Target, arsenate reductase from Rhodobacterales: MAVNALTLWHNPRCSKSREMLALLEAEGHAPKLRLYLKEPPERAELSDLIALLGLTPRSFIRKSDPAFKAAGLAPDLTDEAALDAMLAEPRLIQRPVVVWNNTARIGRPPAPLAELFD

Starting antibody Fv, numbered sequentially along each chain: VH: EVQLQQSGAEVVRSGASVKLSCTASGFTLNRLLVHWVKQRPEKGLEWIGWILMSGVGRYVPKFQGKATMTADTSSNTAYLQLSSLTSEDTAVYYCNAYRYRKKSAIDYWGQGTLVTVSA VL: DIVMTQSQKFMSTSVGDRVSITCKASQNVKSFLAWYQQKPGQSPKLMIYSASRRYTGVPDRFTGSGSGTDFTLTISNMQSEDLADYFCQQLESDYSTFGAGTKLELK

Co-folded model of the target and the binder:
């Protein structure tokens, strides 16, 4: 029986994602790694993550990534268009995301841990 | 007693390097971020970066190449090396070990190390 | 970088006064803001973390308030030992930044 569920939406090639993993491990956690580039999420999973963050797809999507511009996306895109874009191109998914007992936070040390743990 | 003890003041010549230390006693630096902070009277406090005892860390871009942070878990010590010193590097350098949570915080500061770069 | 602005560099005050020190962030830092006290020749001491939580041992006369971009440190019933520099620091962004400080002085 899982006592606490900790998942890290992780890109090993992203420095911020690696820093968050290192910090979680230093604090004694062993997060389950969600490697969303290797195994792209289905629509429901991604929608649920964004809702858990309290965000919208258009506020979550990585607009500054070169893939956003390369896909011809407009900054004022609809939520449905943003969700479709991230499902088609997982590089546009914001990372890292720490998920803990049905709460979530876009992770950058130290601020994300201050909001998730006592 | 809980203490972060920093190495003593340094007077070093321009172009040289210096390595500063920050040793914890009464607690372990494991599970804490160790920050390094530069203070000059007219420039205020500048954050250099942080390091975990594992060696993983982050630098502000302007300090990349200037500063190198390392750690030694066996001696409970963090280090800051400054290279290619110029007069702009004359400052007091602090180590700061902290961990903030919703309901509690740990925040310890070393006493500071004055580095003076001579021409 | 997130610029932290403390508009008053110096504030004149008297023992017993209520003093408010402000700090404005150039971007939303939520509640990830700390206040430090620093006396000459000493290292900074944490007073307030998470915008409004007092650190261990900090007297009740210190209160932090605000969120987002506008923050205030208030000292009620100012005491002579409270004469110091006070700095804010944001901890939201990838690279933490400090305000330039506000020095409390006696009138």
């Amino acid at each position: 029986m899982a006592v606490n569920a900790l998942t890290l939406w992780h890109n090993p090639r992203c420095s911020k994602s690696r820093e968050m993993l290192a910090l979680l491990e230093a604090e004694g956690h062993a997060p389950k790694l969600r490697l969303y580039l290797k195994e792209p999420p289905e629509r429901a999973e991604l929608s649920d993550l964004i809702a858990l963050l309290g965000l919208t797809p258009r506020s979550f999507i990585r607009k500054s990534d070169p893939a956003f511009k390369a896909a011809g996306l407009a900054p004022d895109l609809t939520d449905e268009a943003a969700l479709d874009a991230m499902l088609a191109e997982p590089r546009l998914i914001q990372r890292p995301v720490v998920v803990w007992n049905n709460t979530a936070r876009i992770g950058r040390p130290p601020a994300p841990l201050a909001e998730l743990f006592d | 007693e809980v203490q972060l003890q920093q190495s003593g003041a340094e007077v070093v010549r321009s172009g040289a390097s210096v390595k500063l230390s920050c040793t914890a006693s009464g607690f372990t630096l494991n599970r804490l971020l160790v920050h390094w902070v530069k203070q000059r009277p007219e420039k205020g406090l500048e954050w250099i970066g942080w390091i975990l005892m594992s060696g993983v860390g982050r630098y502000v871009p302007k300090f990349q190449g200037k500063a190198t942070m390392t750690a030694d878990t066996s001696s409970n010590t963090a280090y800051l090396q400054l290279s290619s010193l110029t007069s702009e590097d004359t400052a007091v350098y602090y180590c700061n070990a902290y961990r903030y949570r919703k309901k509690s915080a740990i925040d310890y500061w070393g006493q500071g190390t004055l580095v003076t770069v001579s021409a | 970088d997130i610029v932290m602005t403390q508009s008053q560099k110096f504030m004149s005050t008297s023992v017993g006064d209520r003093v408010s020190i402000t700090c404005k962030a150039s971007q939303n830092v939520k509640s990830f803001l700390a206040w430090y006290q620093q006396k000459p020749g000493q290292s900074p001491k944490l007073m307030i973390y998470s915008a409004s939580r007092r650190y261990t041992g900090v007297p009740d006369r210190f209160t932090g308030s605000g969120s987002g971009t506008d923050f205030t440190l208030t000292i009620s019933n100012m005491q002579s030992e409270d004469l110091a520099d006070y700095f804010c620091q944001q901890l939201e962004s990838d690279y933490s930044t400090f305000g330039a400080g506000t020095k409390l002085e006696l009138k």

All structures and mutation effects described here were computed, and none was measured in an experiment.

## Trial 1: heavy R58→S

Heavy R58→S, in CDR-H2, had a positive predicted effect. The arginine had lain against target K16 and E19, forming a salt bridge with the glutamate but holding its positive charge close to the lysine. Serine only grazed the two. Elsewhere, heavy W47 and W50 settled against target P110 and heavy Y98 gained a hydrogen bond to its backbone, while light F32 lost contact with target A111. Relief of the charge repulsion and better packing around the proline probably outweighed the lost salt bridge. The mutation was kept.

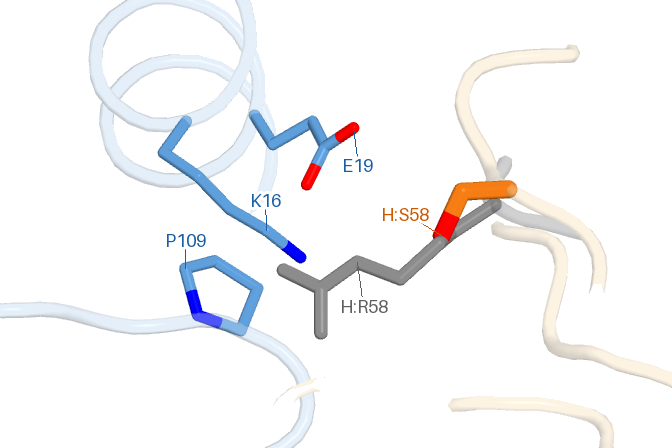
Heavy R58→S, with the old side chain in gray, the new one in orange, and target K16, E19 and P109 in blue. Here and below, any dashes link polar atoms that lie close in one sampled model; a bond that most other predictions lack is treated as absent in the text.

## Trial 2: light E92→Q

The predicted effect of light E92→Q, in CDR-L3, was neutral. The glutamate had made only marginal contact with target R105 and A111. Glutamine, similar in size but uncharged, brushed the same residues and target R108. Neither side chain was closely engaged, which may explain why the charge mattered little here. Light E92 stayed.

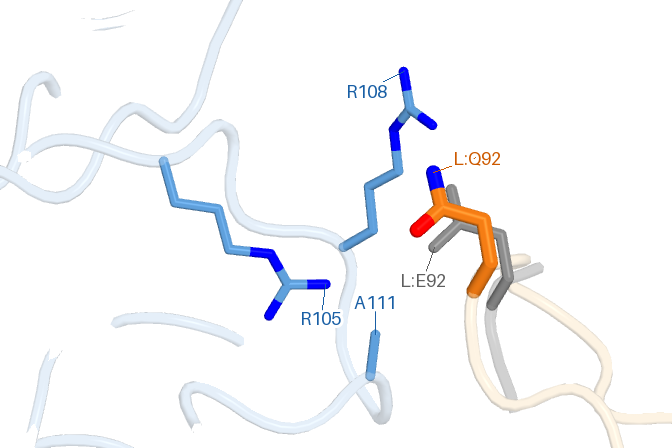
Light E92→Q with target R105, R108 and A111.

## Trial 3: heavy R31→E

Heavy R31→E reversed a charge in CDR-H1 and left the prediction essentially unchanged. Arginine had donated a hydrogen bond to the backbone of target E27, whereas glutamate merely skimmed target A26 and E27. That hydrogen bond apparently contributed little. The mutation was not carried forward.

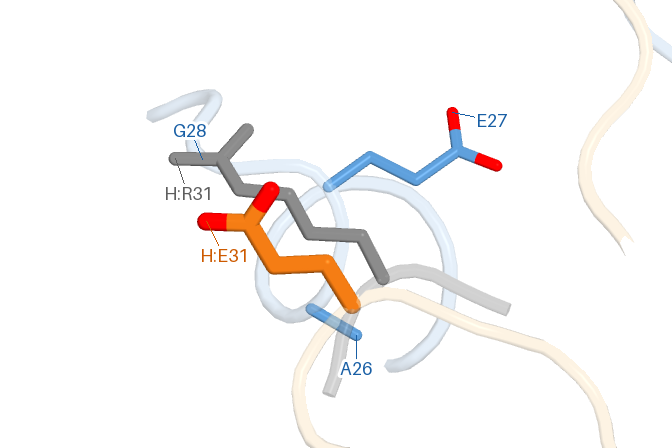
Heavy R31→E beside target A26, E27 and G28.

## Trial 4: heavy Y100→F

For heavy Y100→F, which removed a hydroxyl group from CDR-H3, the predicted effect was neutral. Tyrosine had rested on target P112, while phenylalanine made only glancing contact with target P112 and A114. Heavy H35 gained packing against target P110, but heavy Y98 lost its hydrogen bond to that residue's backbone, and light D94 lost its salt bridge with target R108. The gain and the losses may have roughly cancelled. The best design so far kept its tyrosine.

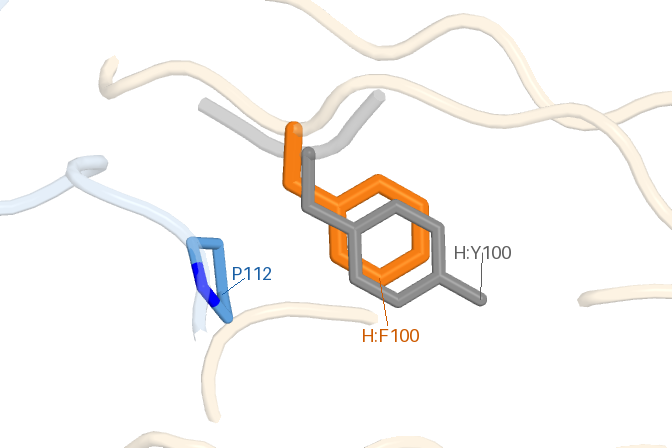
Heavy Y100→F next to target P112.

## Trial 5: heavy R99→H

A strongly negative predicted effect followed heavy R99→H in CDR-H3. The arginine had scarcely reached target E27, yet with histidine the antibody could no longer be placed reliably on the target. So faint a contact did not explain so large a loss. Histidine is shorter and mostly uncharged, so the arginine's charge or its influence on the loop's shape may have mattered. The mutation was dropped.

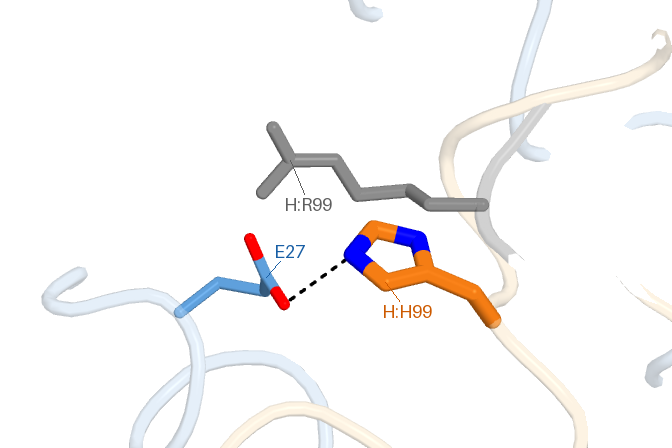
Heavy R99→H with target E27.

## Trial 6: light F32→D

Light F32→D put an acid in place of an aromatic ring in CDR-L1, and the predicted effect was positive. Phenylalanine had leaned on target R105 and P112. Aspartate retained the proline contact and formed a salt bridge with target R105, although it also sat near the like charge of target E115. Light E92 gained its own salt bridge to target R105, and the backbones of light L91 and target A111 became hydrogen bonded. Pairing the target arginine with acidic side chains seemed to be worth more than the nearby repulsion cost. The mutation joined heavy R58→S in the best design so far.

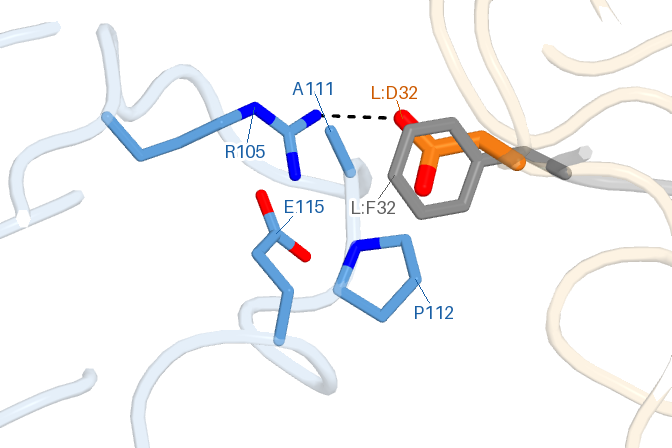
Light F32→D among target R105, A111, P112 and E115.

## Trial 7: heavy Y100→F

Heavy Y100→F was tried again, now alongside light D32, and this time its predicted effect was strongly negative. Tyrosine had still been resting on target P112, but the phenylalanine variant gave no trustworthy complex from which to read new contacts. Only light F32→D separated this variant from that of trial 4, so the hydroxyl may have become more important once the light-chain ring was gone. The contacts did not show how. Heavy Y100 was retained.

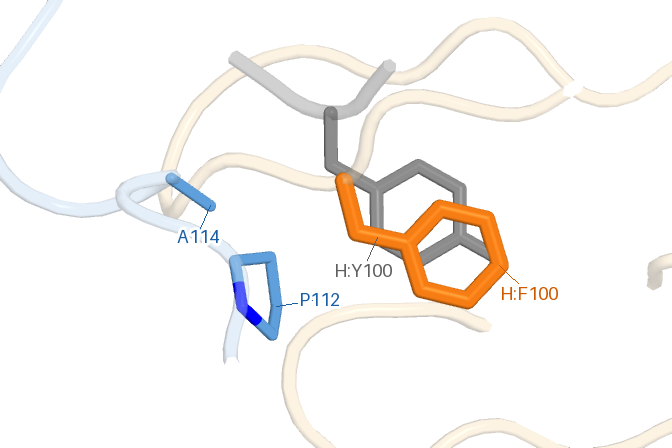
Heavy Y100→F laid onto the earlier design's pose, with target P112 and A114.

## Trial 8: heavy R99→N

With heavy R99→N, the predicted effect was negative by a wide margin. In the best design so far, the arginine lay against target E27. With asparagine, the antibody's position on the target became uncertain. Asparagine can form hydrogen bonds but, like histidine, lacks the reach and dependable positive charge that plausibly suited this acidic neighbor. The mutation was discarded.

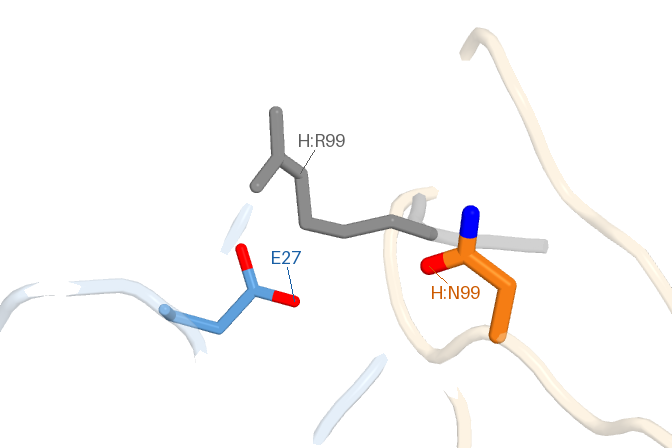
Heavy R99→N shown with target E27.

## Trial 9: light S93→W

Light S93→W, in CDR-L3, came out negative in the prediction. Serine had been only just in contact with target P110, and the much larger tryptophan engaged it no better. Meanwhile, the backbone hydrogen bond between light L91 and target A111 disappeared. The bulky ring may have disturbed the loop without finding a surface to cover. Light S93 remained.

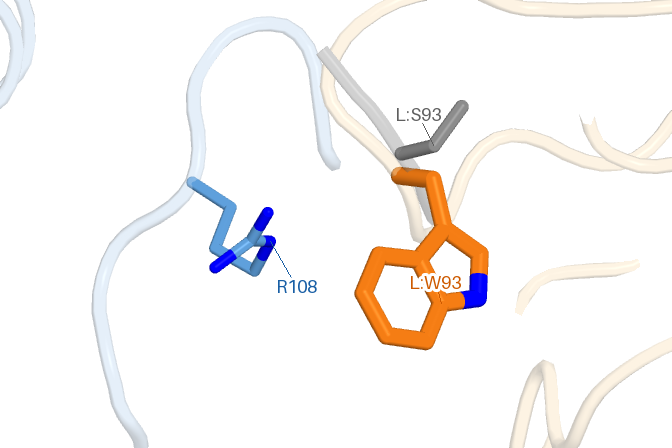
Light S93→W with target R108.

## Trial 10: heavy L33→P

The predicted effect of heavy L33→P, in CDR-H1, was positive. Leucine had touched both target L23 and P110, and proline kept only the L23 contact. Around it, heavy H35 came to rest on target P110, heavy W50 reached target L23, and heavy R99 formed a salt bridge with target E27. In exchange, heavy W50 left target P109, light D32 left target P112, and heavy Y98 lost its hydrogen bond to the backbone of target P110.

Proline is compact and restricts the backbone, so it may have steadied the loop while letting neighboring side chains fit more closely around the target's nonpolar patch. The mutation was carried forward with heavy R58→S and light F32→D.

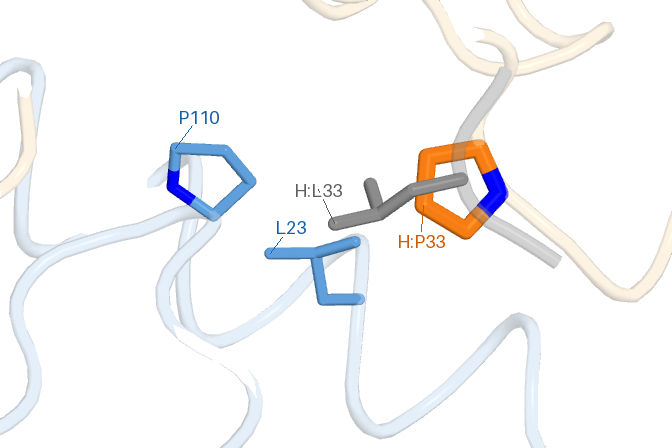
Heavy L33→P beside target L23 and P110.

## Trial 11: heavy R99→S

Heavy R99→S produced a large negative predicted effect. By now the arginine both lay against target E27 and formed a salt bridge with it. The variant with a small, neutral serine yielded no dependable binding arrangement. Histidine, asparagine and serine had thus all fared alike, suggesting a need for arginine's length and charge. The salt bridge was unlikely to be the whole reason, since the position had been sensitive before it appeared. Heavy R99 stayed.

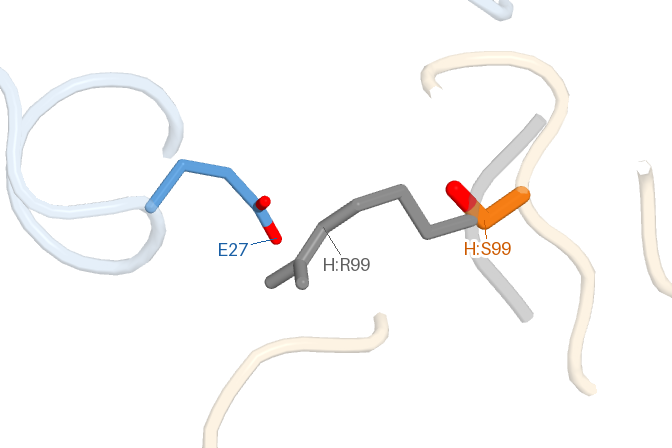
Heavy R99→S and target E27.

## Trial 12: heavy R101→D

Reversing a CDR-H3 charge with heavy R101→D had a sharply negative predicted effect. The arginine had linked separate parts of the target through a salt bridge with E27, a hydrogen bond to the backbone of P112 and packing against F117. The aspartate variant could not be positioned with confidence. A short acidic side chain would probably fail to span those sites and could repel target E27. The mutation was rejected.

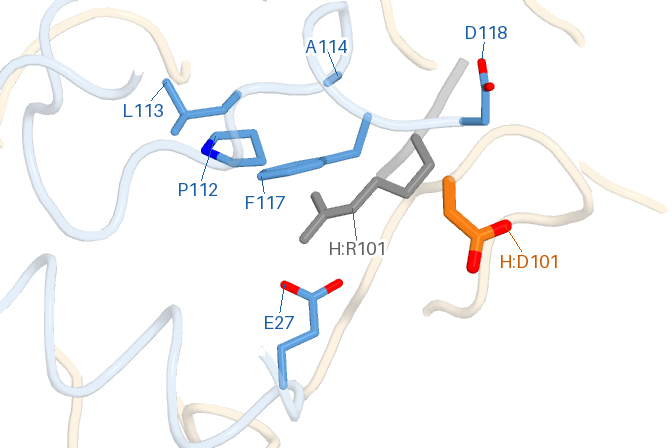
Heavy R101→D laid onto the earlier design's pose, with target E27, P112, L113, A114, F117 and D118.

## Trial 13: light L91→N

For light L91→N, in CDR-L3, the predicted effect was strongly negative. Leucine had made a nonpolar contact with target P112. Asparagine instead made a backbone hydrogen bond with target R108, and the antibody shifted on the target. Heavy L52 came away from target A26, heavy K102 lost its salt bridge with target D118, and light D94 no longer lay against target K16. Losses across both chains suggested that the leucine had helped set the antibody's orientation. It was retained.

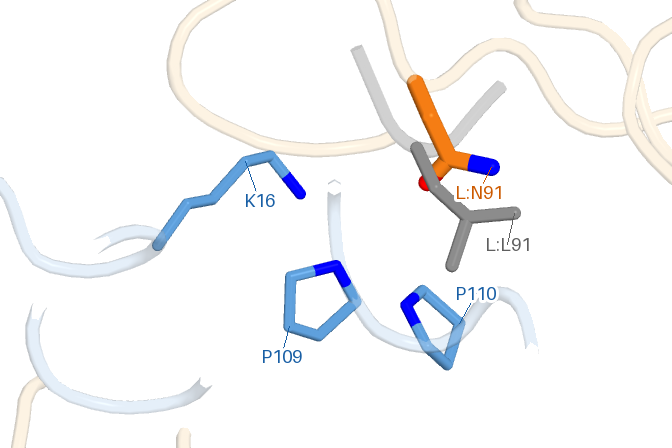
Light L91→N, with the old binder laid onto the new pose and target K16, P109 and P110 drawn.

## Trial 14: heavy R101→I

Heavy R101→I was strongly negative in its predicted effect. No reliable model of the complex emerged once the arginine's contacts with target E27, P112 and F117 were given up. Isoleucine could in principle sit against a phenylalanine, but its side chain offers neither a charge nor a hydrogen bond donor. Together with the aspartate result, this implied that the position needed arginine's reach and polar tip, beyond simply avoiding a negative charge. The best design so far was unchanged.

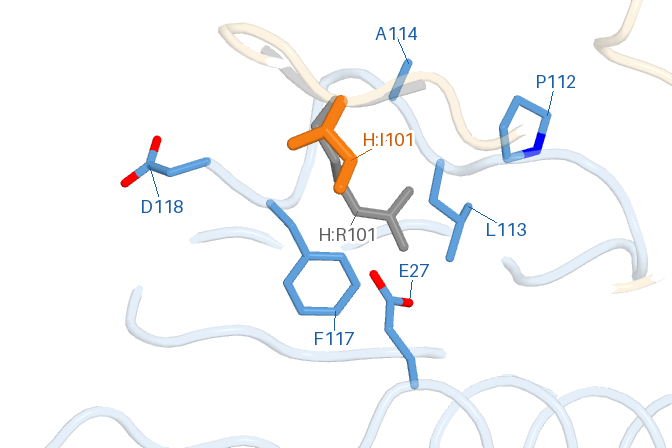
Heavy R101→I overlaid on the earlier design's pose, among target E27, P112, L113, A114, F117 and D118.

## Trial 15: heavy S58→K

Heavy S58→K returned a positive charge to CDR-H2, with a negative predicted effect. Where serine had only grazed target K16 and E19, lysine lay against E19, formed a salt bridge with it and donated a hydrogen bond to the backbone of target P109. However, heavy R31 lost its hydrogen bond to the backbone of target E27, heavy R99 lost its packing on that residue, and light D94 lost its packing on target K16. Both lysine and arginine had paired with target E19 and still done worse than serine, so a long basic side chain here seemed to compromise the fit elsewhere. Serine was kept.

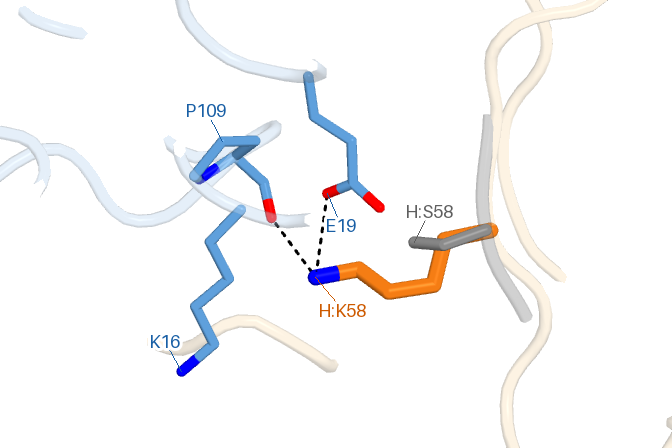
Heavy S58→K with target K16, E19 and P109.

## The resulting design

The best design overall came from trial 10 and combined heavy R58→S, light F32→D and heavy L33→P. Relative to the start, their joint predicted effect was strongly positive, and the interface was modelled with confidence.

Final sequence: VH: EVQLQQSGAEVVRSGASVKLSCTASGFTLNRLPVHWVKQRPEKGLEWIGWILMSGVGSYVPKFQGKATMTADTSSNTAYLQLSSLTSEDTAVYYCNAYRYRKKSAIDYWGQGTLVTVSA VL: DIVMTQSQKFMSTSVGDRVSITCKASQNVKSDLAWYQQKPGQSPKLMIYSASRRYTGVPDRFTGSGSGTDFTLTISNMQSEDLADYFCQQLESDYSTFGAGTKLELK

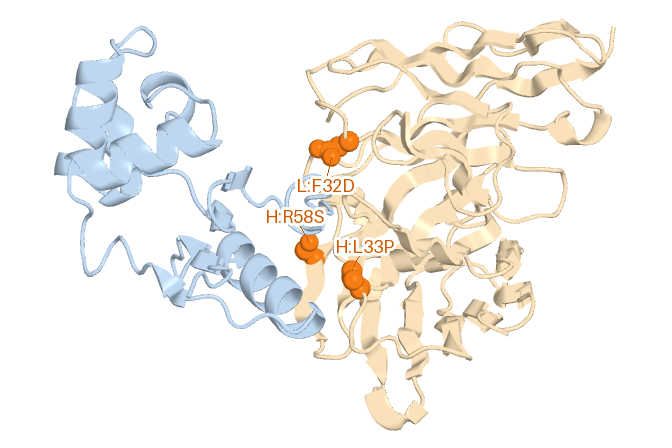
The whole final complex, with the target in pale blue, the binder in pale orange and the side chains that differ from the start as orange spheres.

## What the predictions favored

The predictions favored long, basic side chains in CDR-H3. Heavy R99 and R101 both paired with target E27, and every replacement tried was very costly. Heavy K102, which was never mutated, ran along target A114 to D118 with backbone hydrogen bonds and a salt bridge to D118.

They also favored nonpolar and aromatic cover for target L23, P110 and P112. Heavy P33 and W50 met L23, heavy H35, W47 and W50 surrounded P110, and heavy Y100 and light L91 rested on P112. Heavy L52 and V56 extended the packing around target A22.

Acidic light-chain residues appeared to suit the target's basic ones. In the final model, light E92 paired with target R108 and light D94 with target K16, although glutamine had been tolerated at light 92 earlier. Aspartate was preferred to phenylalanine at light 32, even though its salt bridge to target R105 was absent from the final model.

The predictions argued against tryptophan at light 93, asparagine in place of the nonpolar light L91, and loss of the heavy Y100 hydroxyl once light D32 was present. At heavy 58 they favored a small, neutral serine over arginine or lysine, despite the salt bridge that either could offer.